Side-chain changes in a minibinder designed against a Fur family regulator

The target is a Fur family transcriptional regulator from Lactobacillaceae, or possibly one domain of it. The binding site lies on two helical stretches and nearby loops.

Target sequence: MDKSPIAIAVKILKANGYKITRQRQSLLELLAQSGDRYLELTELDRLMRLQFPKMSHNTIYRNVKEFAALGIVEENQNENDGKTEVKLDCNEQHAHHHHFICNQCGKVQELKMCPLSFFSDQLPGAEITGHHFELYGICAECAKKVHA

Starting binder, 65 residues: NFPDVSNMSEDELETELAALLGRHRRKGGPPYRASFRRGLSVLRDPEATDEELREMIRHMQAMLQ

The two are predicted to dock like this:
């Protein structure tokens, strides 16, 4: 399969019952053009409406939420101004996201350390192209409830 | 019932994995969020073998039974 970010996104959308409309294709293309950088949702809206002047803000926002729900798009709220930013979640080649997931409440906490150097020392000469690393357990808040 | 993945082509395996991603996302909750992320990473991996795809699919199918 073509493993480009757009090709993966299209396969996910089709397999989950979504039509690949011109608007959805253009939305994916705009996000792919931003590469690894977040794009403000209002800028994405402006660019989309240049191509599709009758497309409502609500339609654009709904498509972004649908894409985020399927893991195609990552949403972030900028801490400096509170604005919503988005990017295509397919640009990270070597899965460097590490998460702790609470089995009780579903809290997801990003882990900042990547242990690849530890494992690469065990695989001399190997080229590591990706990994999956998630911890599961009970978050601090849920643990307080259990010990109360 | 889920399709038997033993004889699927690479494209069929990728299509089945993509469909399971949606089903796991809709189920929600910690175990399905974890399997969703792992499944997505396998689907994105250009070095994933057909057997790795089959194993991930069988795991995700079993979770839904």
């Amino acid at each position: 399969m073509d493993k480009s970010p757009i090709a993966i996104a299209v396969k996910i959308l089709k397999a989950n019952g979504y039509k690949i409309t011109r608007q959805r294709q253009s939305l994916l293309e705009l996000l792919a053009q931003s590469g690894d950088r977040y794009l403000e949702l209002t800028e994405l809206d402006r660019l989309m409406r240049l191509q599709f002047p009758k497309m409502s803000h609500n339609t654009i926002y709904r498509n972004v939420k649908e894409f985020a729900a399927l893991g195609i798009v990552e949403e972030n709220q900028n801490e400096n101004d509170g604005k919503t930013e988005v990017k295509l979640d397919c640009n990270e080649q070597h899965a460097h996201h590490h998460h702790f997931i609470c089995n009780q409440c579903g809290k997801v906490q990003e882990l900042k350390m990547c242990p690849l150097s530890f494992f690469s020392d065990q695989l001399p000469g190997a080229e590591i192209t990706g990994h999956h690393f998630e911890l599961y357990g009970i978050c601090a808040e849920c643990a307080k409830k259990v010990h109360a | 019932n889920f399709p038997d993945v033993s004889n699927m082509s690479e494209d069929e395996l990728e299509t089945e994995l993509a469909a399971l991603l949606g089903r796991h996302r809709r189920k929600g909750g910690p175990p399905y969020r974890a399997s969703f992320r792992r499944g997505l990473s396998v689907l994105r991996d250009p070095e994933a073998t057909d057997e790795e795809l089959r194993e991930m699919i069988r795991h995700m199918q079993a979770m839904l039974q």

All structures and binding effects described here are computational predictions, not measurements. Initially, the binder's first helix lies along target Lys11, Ile12 and Asn16, while its second reaches target Ile8, Leu70, Gly71 and Asp89. Each step changes the running best and is compared with it.

The first step tests Arg37Lys, and the predicted call is no effect on binding. Neither side chain holds a steady target contact from this second-helix position, and the positive charge is conserved. The starting design remains the running best.

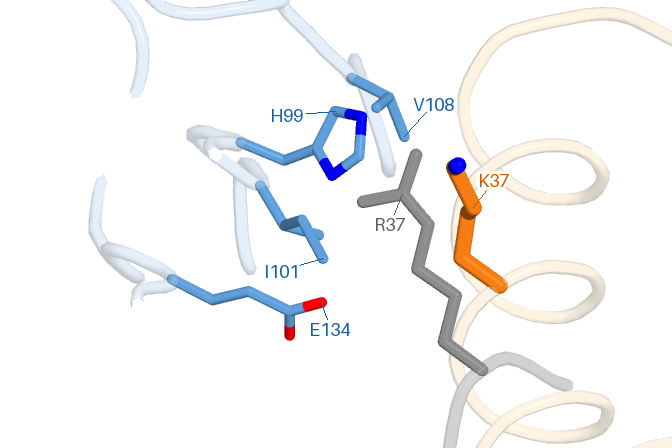
Arg37Lys with target His99, Ile101, Val108 and Glu134, showing the old side chain in gray, the new one in orange and target residues in blue. In every panel, a dashed line is a polar contact in that particular model; the text goes by what most predictions agree on, which may be fewer bonds.

Arg23His, in the first helix, reads as a non-event for predicted binding. The pose shifts, but histidine only grazes target Asn16, as arginine did. The change is not kept.

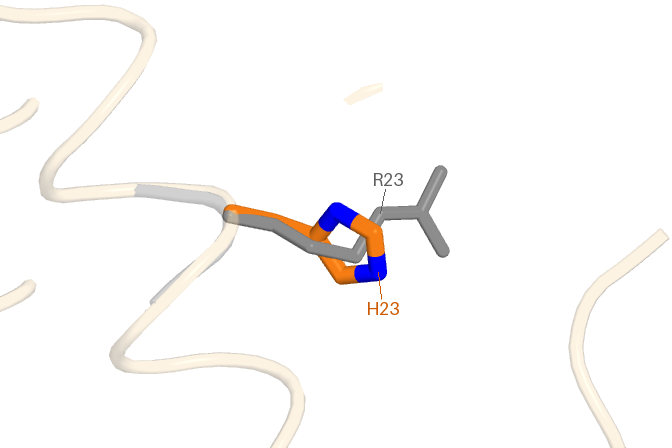
Arg23His, with no target residue close enough to be drawn.

When Ala34Tyr/Pro46Met is put into the binder, predicted affinity falls. Ala34, in the second helix, had no steady contact, while Pro46, in the following loop, rested against target Lys3. The variant cannot be placed reliably on the target. Added bulk or loss of proline's rigidity could be responsible, but the two changes cannot be separated.

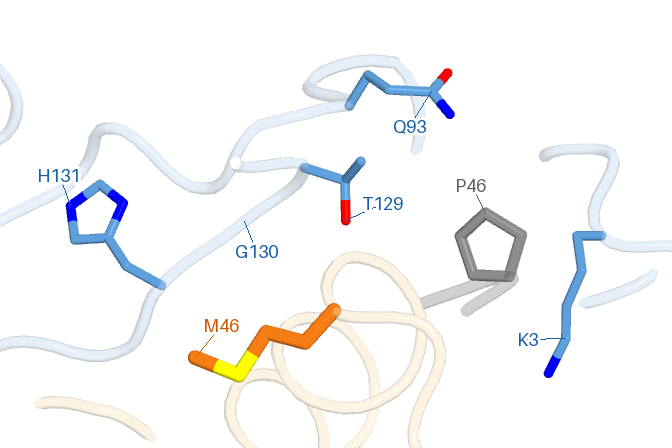
Pro46Met in an overlay with target Lys3, Gln93, Thr129, Gly130 and His131.

The predicted outcome for Phe36Tyr, against the running best, is a gain. In the second helix, phenylalanine lay against target Leu70 and Gly71. Tyrosine keeps the Gly71 contact and hydrogen-bonds to the backbone of both, suggesting that its hydroxyl satisfies exposed polar groups there. Nearby, binder Arg25 moves from target Ala69 to Leu70 and Gly71, binder Arg26 gains a hydrogen bond to target Asn16, and binder Leu40 leaves Gly71. Tyr36 is carried forward.

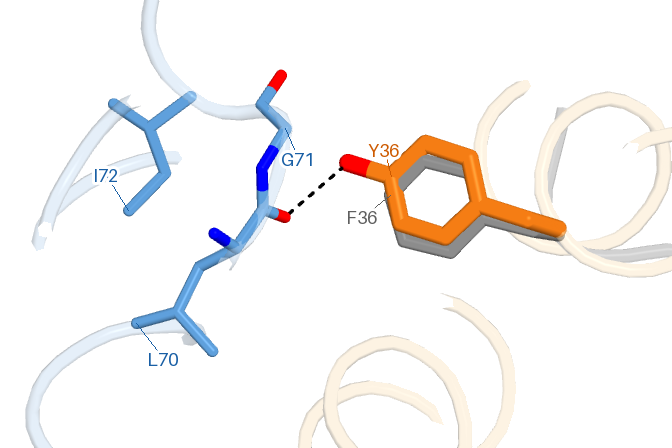
Phe36Tyr with target Leu70, Gly71 and Ile72.

For Glu10Gln, the predicted call is enhanced binding. The change removes a negative charge from the first helix, but neither residue steadily touches the target, so the contacts do not explain the gain. Gln10 joins the running best.

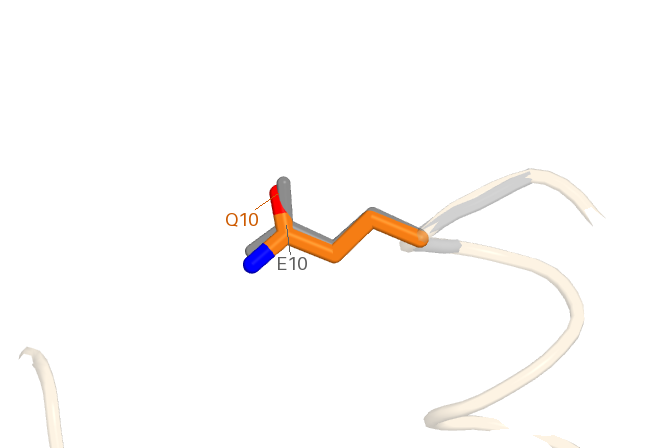
Glu10Gln, with no target residue close enough to be drawn.

Arg44Met/Glu52Gln amounts to a non-event for predicted binding. Arg44, at the end of the second helix, lay against target Ile8 and Glu92 and hydrogen-bonded to the Asp89 backbone. Methionine touches Ile8 and Cys90 without that bond, which hints that the bond is dispensable. Position 52, in the third helix, makes no steady contact either way. Neither change is kept.

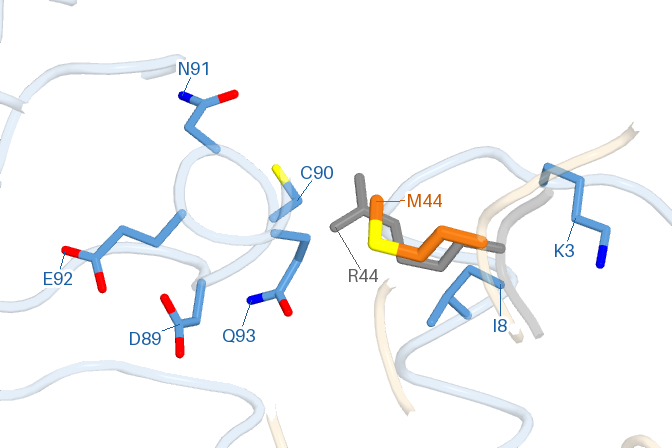
Arg44Met with target Ile8, Asp89, Cys90 and Glu92.

With Arg26Lys in the binder, predicted affinity holds. This first-helix position loses its hydrogen bond to target Asn16 and the pose shifts, so that bond appears to contribute little. Arg26 stays.

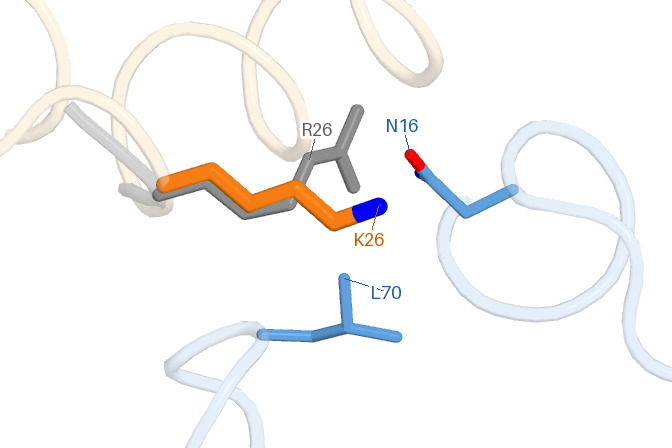
Arg26Lys with target Asn16 and Leu70.

Relative to the running best, the predicted outcome for Arg44Glu is a large loss. Glutamate still touches target Ile8 and reaches Asn91, but loses the Glu92 contact and the bond to the Asp89 backbone. Since the methionine variant gave up the same interactions without penalty, a likelier cause is the new negative charge beside this acidic target loop.

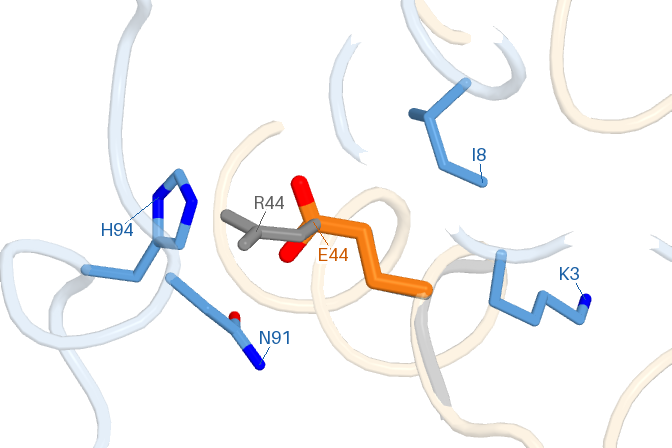
Arg44Glu in an overlay with target Lys3, Ile8, Asn91 and His94.

The predicted call on Arg25Phe is stronger binding. From the first helix, arginine hydrogen-bonded to the backbone of target Ala68 and lay against Leu70 and Gly71. Phenylalanine gives up that bond and covers Ala69, Leu70 and Gly71, a largely nonpolar patch that plausibly suits a flat ring better than a flexible, charged chain. Binder Arg26 also loses its bond to target Asn16. Phe25 is carried forward.

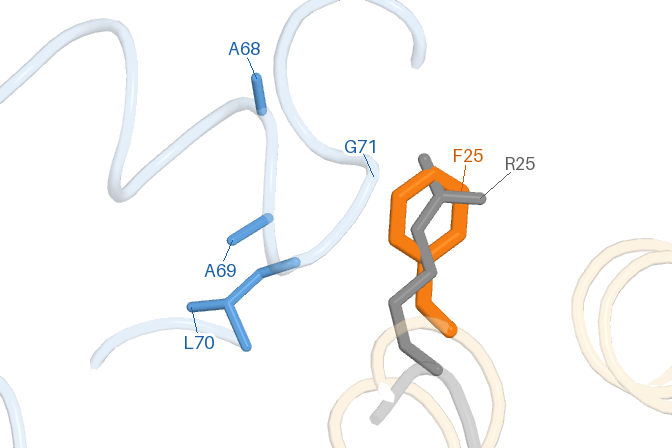
Arg25Phe with target Ala68, Ala69, Leu70 and Gly71.

Pro46Lys registers as neutral for predicted binding. Proline only brushes target Lys3 in the running best, and lysine packs against it more fully, with no net benefit. Proline is evidently not the only residue this loop position accepts, but it stays.

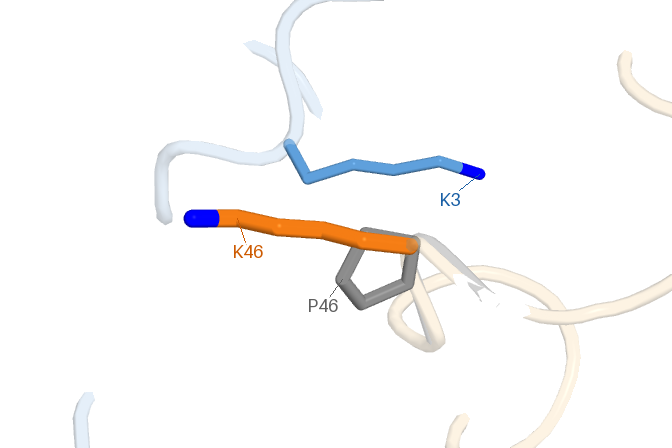
Pro46Lys in an overlay with target Lys3.

When Leu43Gln is introduced, predicted affinity falls sharply. Leucine, late in the second helix, nestled against target Met1 and Ile8 and made a backbone hydrogen bond with Lys3. The variant has no dependable docked arrangement. A polar amide is probably a poor partner for those nonpolar side chains.

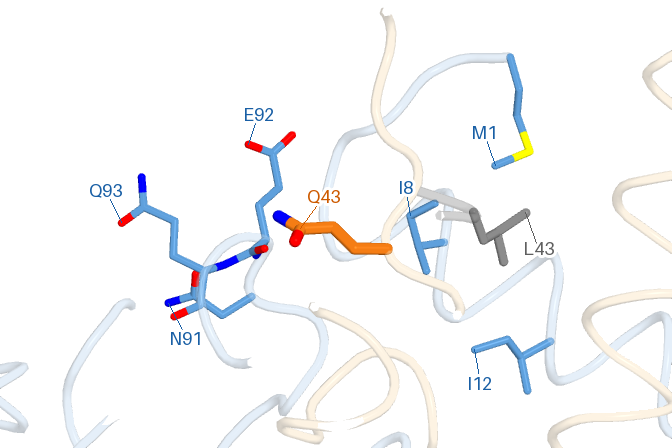
Leu43Gln in an overlay with target Met1, Ile8 and Ile12.

For Tyr36Thr, the computed outcome against the running best is a large loss. Threonine has a hydroxyl but is apparently too short to use it here, and all steady contact with target Leu70 and Gly71 disappears. The pose shifts, and binder Phe25 loses the same two residues. New contacts from binder Leu43 to target Ile12, and from binder Arg44 to target Gly71 and Asp89, do not compensate.

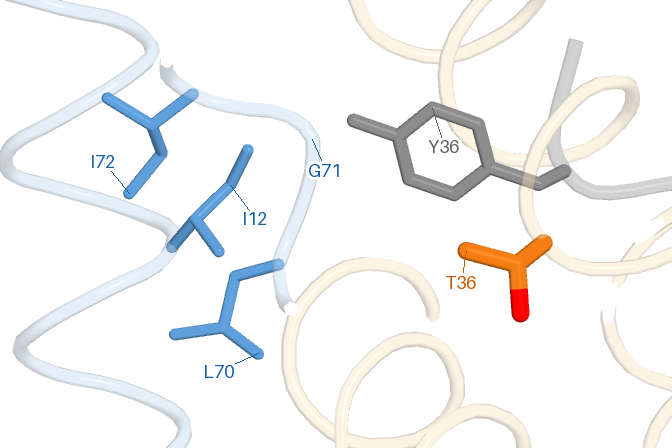
Tyr36Thr with target Ile12, Leu70, Gly71 and Ile72.

The next step tests Arg44Ala/Met56Arg, and the predicted call is enhanced binding. Arg44 lay against target Ile8, Cys90 and Glu92, by now bonding to the Cys90 backbone; alanine keeps only Ile8. Binder Arg37 gains a hydrogen bond to the target Asp89 backbone, and binder Pro46 settles against target Lys3. The smaller residue may let the second helix seat differently. Position 56, in the third helix, has no steady contact before or after, but neither change can be credited alone. Both are carried forward.

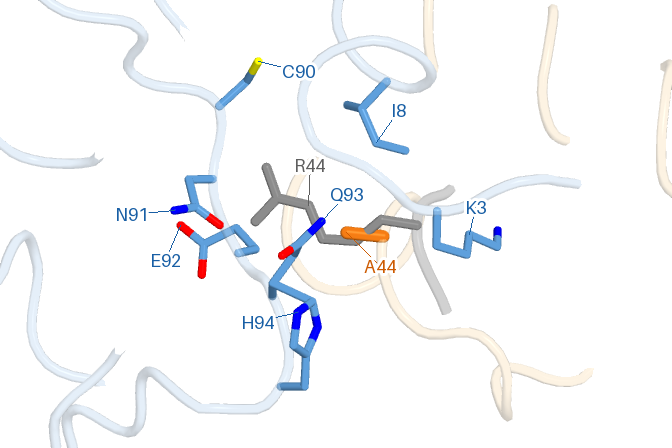
Arg44Ala with target Lys3, Ile8, Cys90 and Glu92.

Thr15Asp/Tyr36Phe comes out as a loss for predicted binding. In the first helix, Asp15 replaces threonine's hydrogen bond to target Lys11 with a salt bridge, while binder Asp11 loses its own bridge to that lysine. Phe36 touches only target Gly71 and lacks both backbone hydrogen bonds. The earlier gain from Phe36Tyr points to the missing hydroxyl, although Asp15 may also contribute.

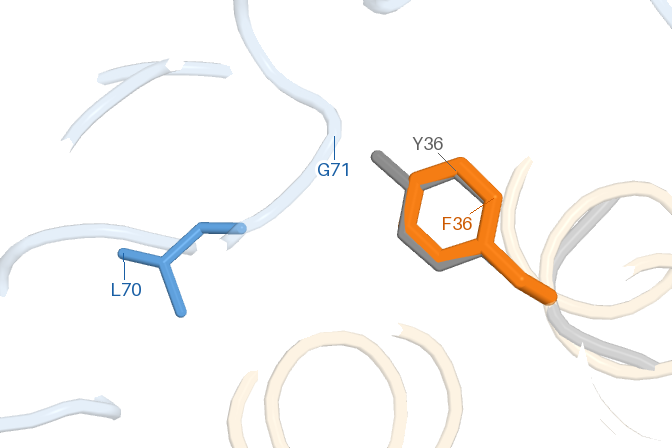
Tyr36Phe in an overlay with target Leu70 and Gly71.

With Leu21Ile in place, predicted affinity drops steeply. Leucine packed against target Ile12 from the first helix, whereas isoleucine only skims Ile12 and Leu70. Binder Tyr36 loses its bond to the Leu70 backbone, and binder Arg37 loses both its hydrogen bond and a salt bridge to target Asp89. The two residues are equal in size, so branching close to the backbone probably spoils the fit.

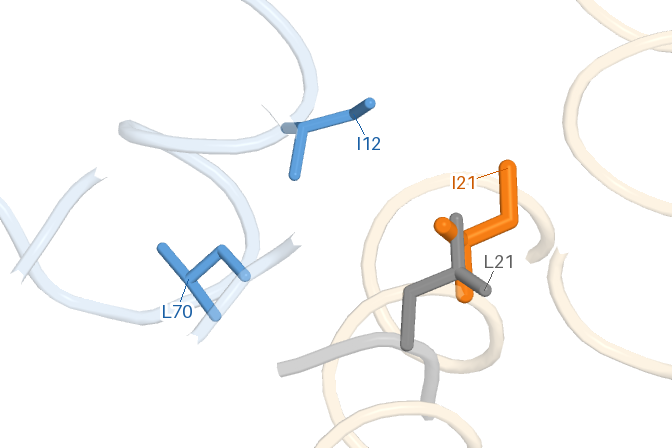
Leu21Ile with target Ile12 and Leu70.

The predicted outcome for Pro46Asn, compared with the running best, is a large loss. Proline rested on target Lys3, and the variant cannot be placed with confidence. Lysine was tolerated in an earlier background, so loss of the ring alone is an incomplete explanation. Asparagine may lack the nonpolar surface that both proline and lysine offer.

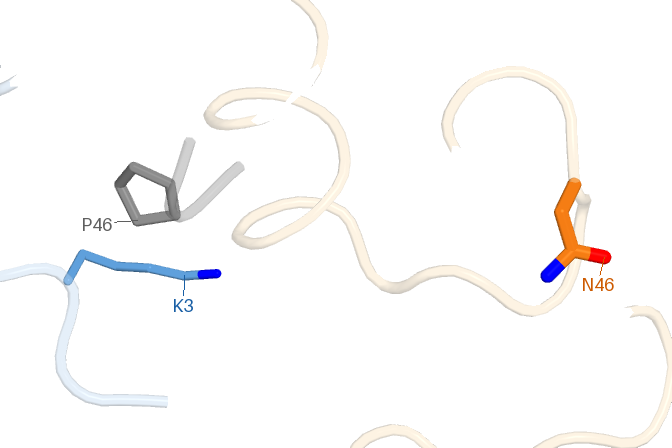
Pro46Asn in an overlay with target Lys3.

For Leu43Arg, the predicted call is greatly reduced binding. In place of leucine's contacts with target Met1, Lys3 and Ile8, no reliable complex emerges. Together with the glutamine result, this suggests that the spot needs a nonpolar side chain; a positive charge near Lys3 may add to the penalty.

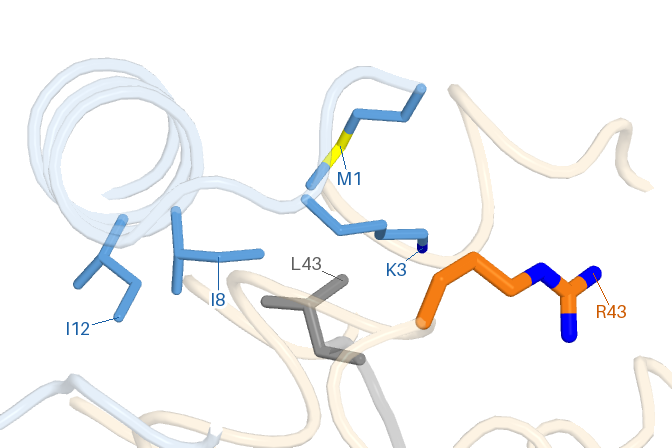
Leu43Arg in an overlay with target Met1, Lys3, Ile8 and Ile12.

Phe25Thr/Asp45Lys reads as a loss for predicted binding. Threonine touches only target Leu70, where the ring also covered Ala69 and Gly71. In the loop, Lys45 makes a backbone hydrogen bond with target Lys3, which aspartate merely grazed. Binder Ala44 gains target Asn91, but binder Arg37 releases target Asp89 and binder Pro46 leaves Lys3. Reduced coverage at position 25 is a plausible cause, though this step does not isolate it.

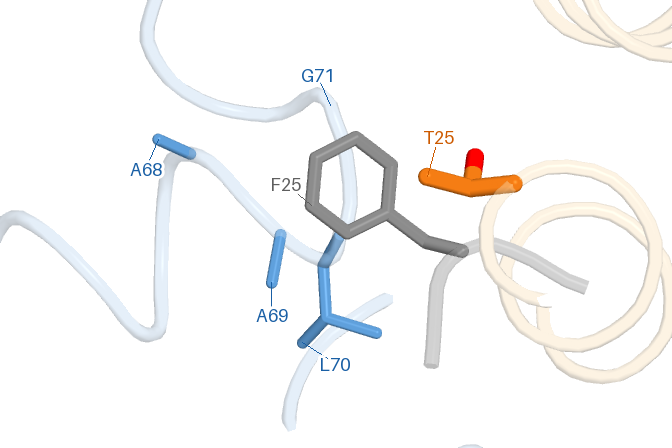
Phe25Thr with target Ala68, Ala69, Leu70 and Gly71.

When Leu40Val is put into the binder, predicted affinity falls sharply. Leucine reached from the second helix to target Cys90, while valine makes only glancing contact with Cys90 and Glu92. Binder Arg37 also loses its bond to the target Asp89 backbone. The shorter, branched side chain probably leaves this part of the interface underfilled.

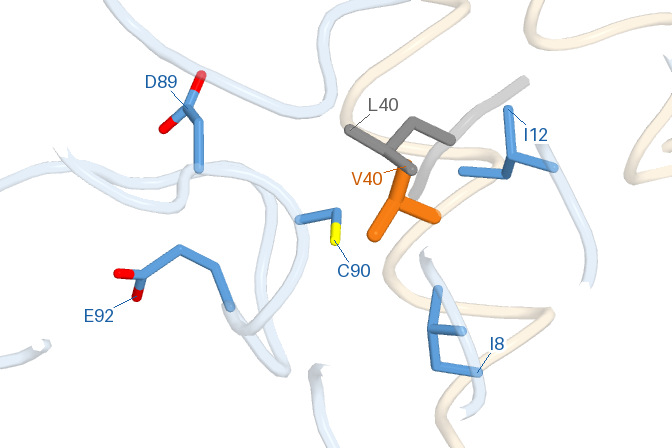
Leu40Val with target Ile8, Ile12, Asp89, Cys90 and Glu92.

The overall best design carries Glu10Gln/Arg25Phe/Phe36Tyr/Arg44Ala/Met56Arg. It has a confidently modelled interface and is predicted to bind far better than the start.

Final binder: NFPDVSNMSQDELETELAALLGRHFRKGGPPYRASYRRGLSVLADPEATDEELRERIRHMQAMLQ

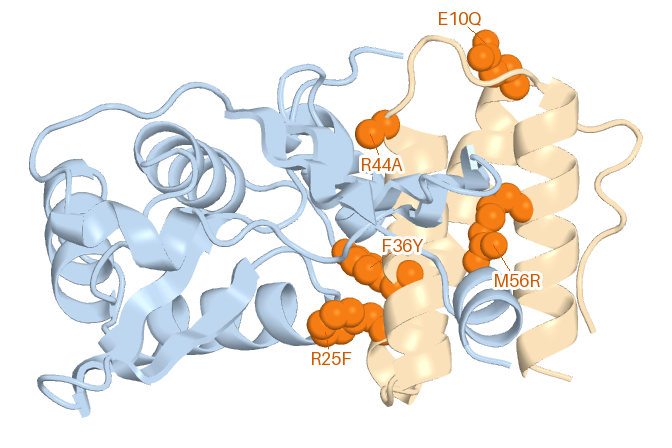
The final complex, with the target in pale blue, the binder in pale orange and the side chains that differ from the start as orange spheres.

For this target, the predictions favor a binder with three closely fitted leucines: Leu21 against target Ile12, Leu40 against target Cys90, and Leu43 against target Met1 and Ile8. They also favor two aromatic residues on the target's Ala69 to Gly71 stretch, with Phe25 covering the surface and Tyr36 hydrogen-bonding to the backbone. Around this core, binder Asp11 and Thr15 meet target Lys11, binder Glu14 and Pro46 meet target Lys3, and binder Arg37 pairs with target Asp89. Binder position 44 accepts a small, neutral side chain.

The predictions disfavor isoleucine at binder position 21, valine at 40, polar or positive residues at 43, threonine in place of the ring at 36 and probably at 25, a negative charge at 44, and asparagine at 46.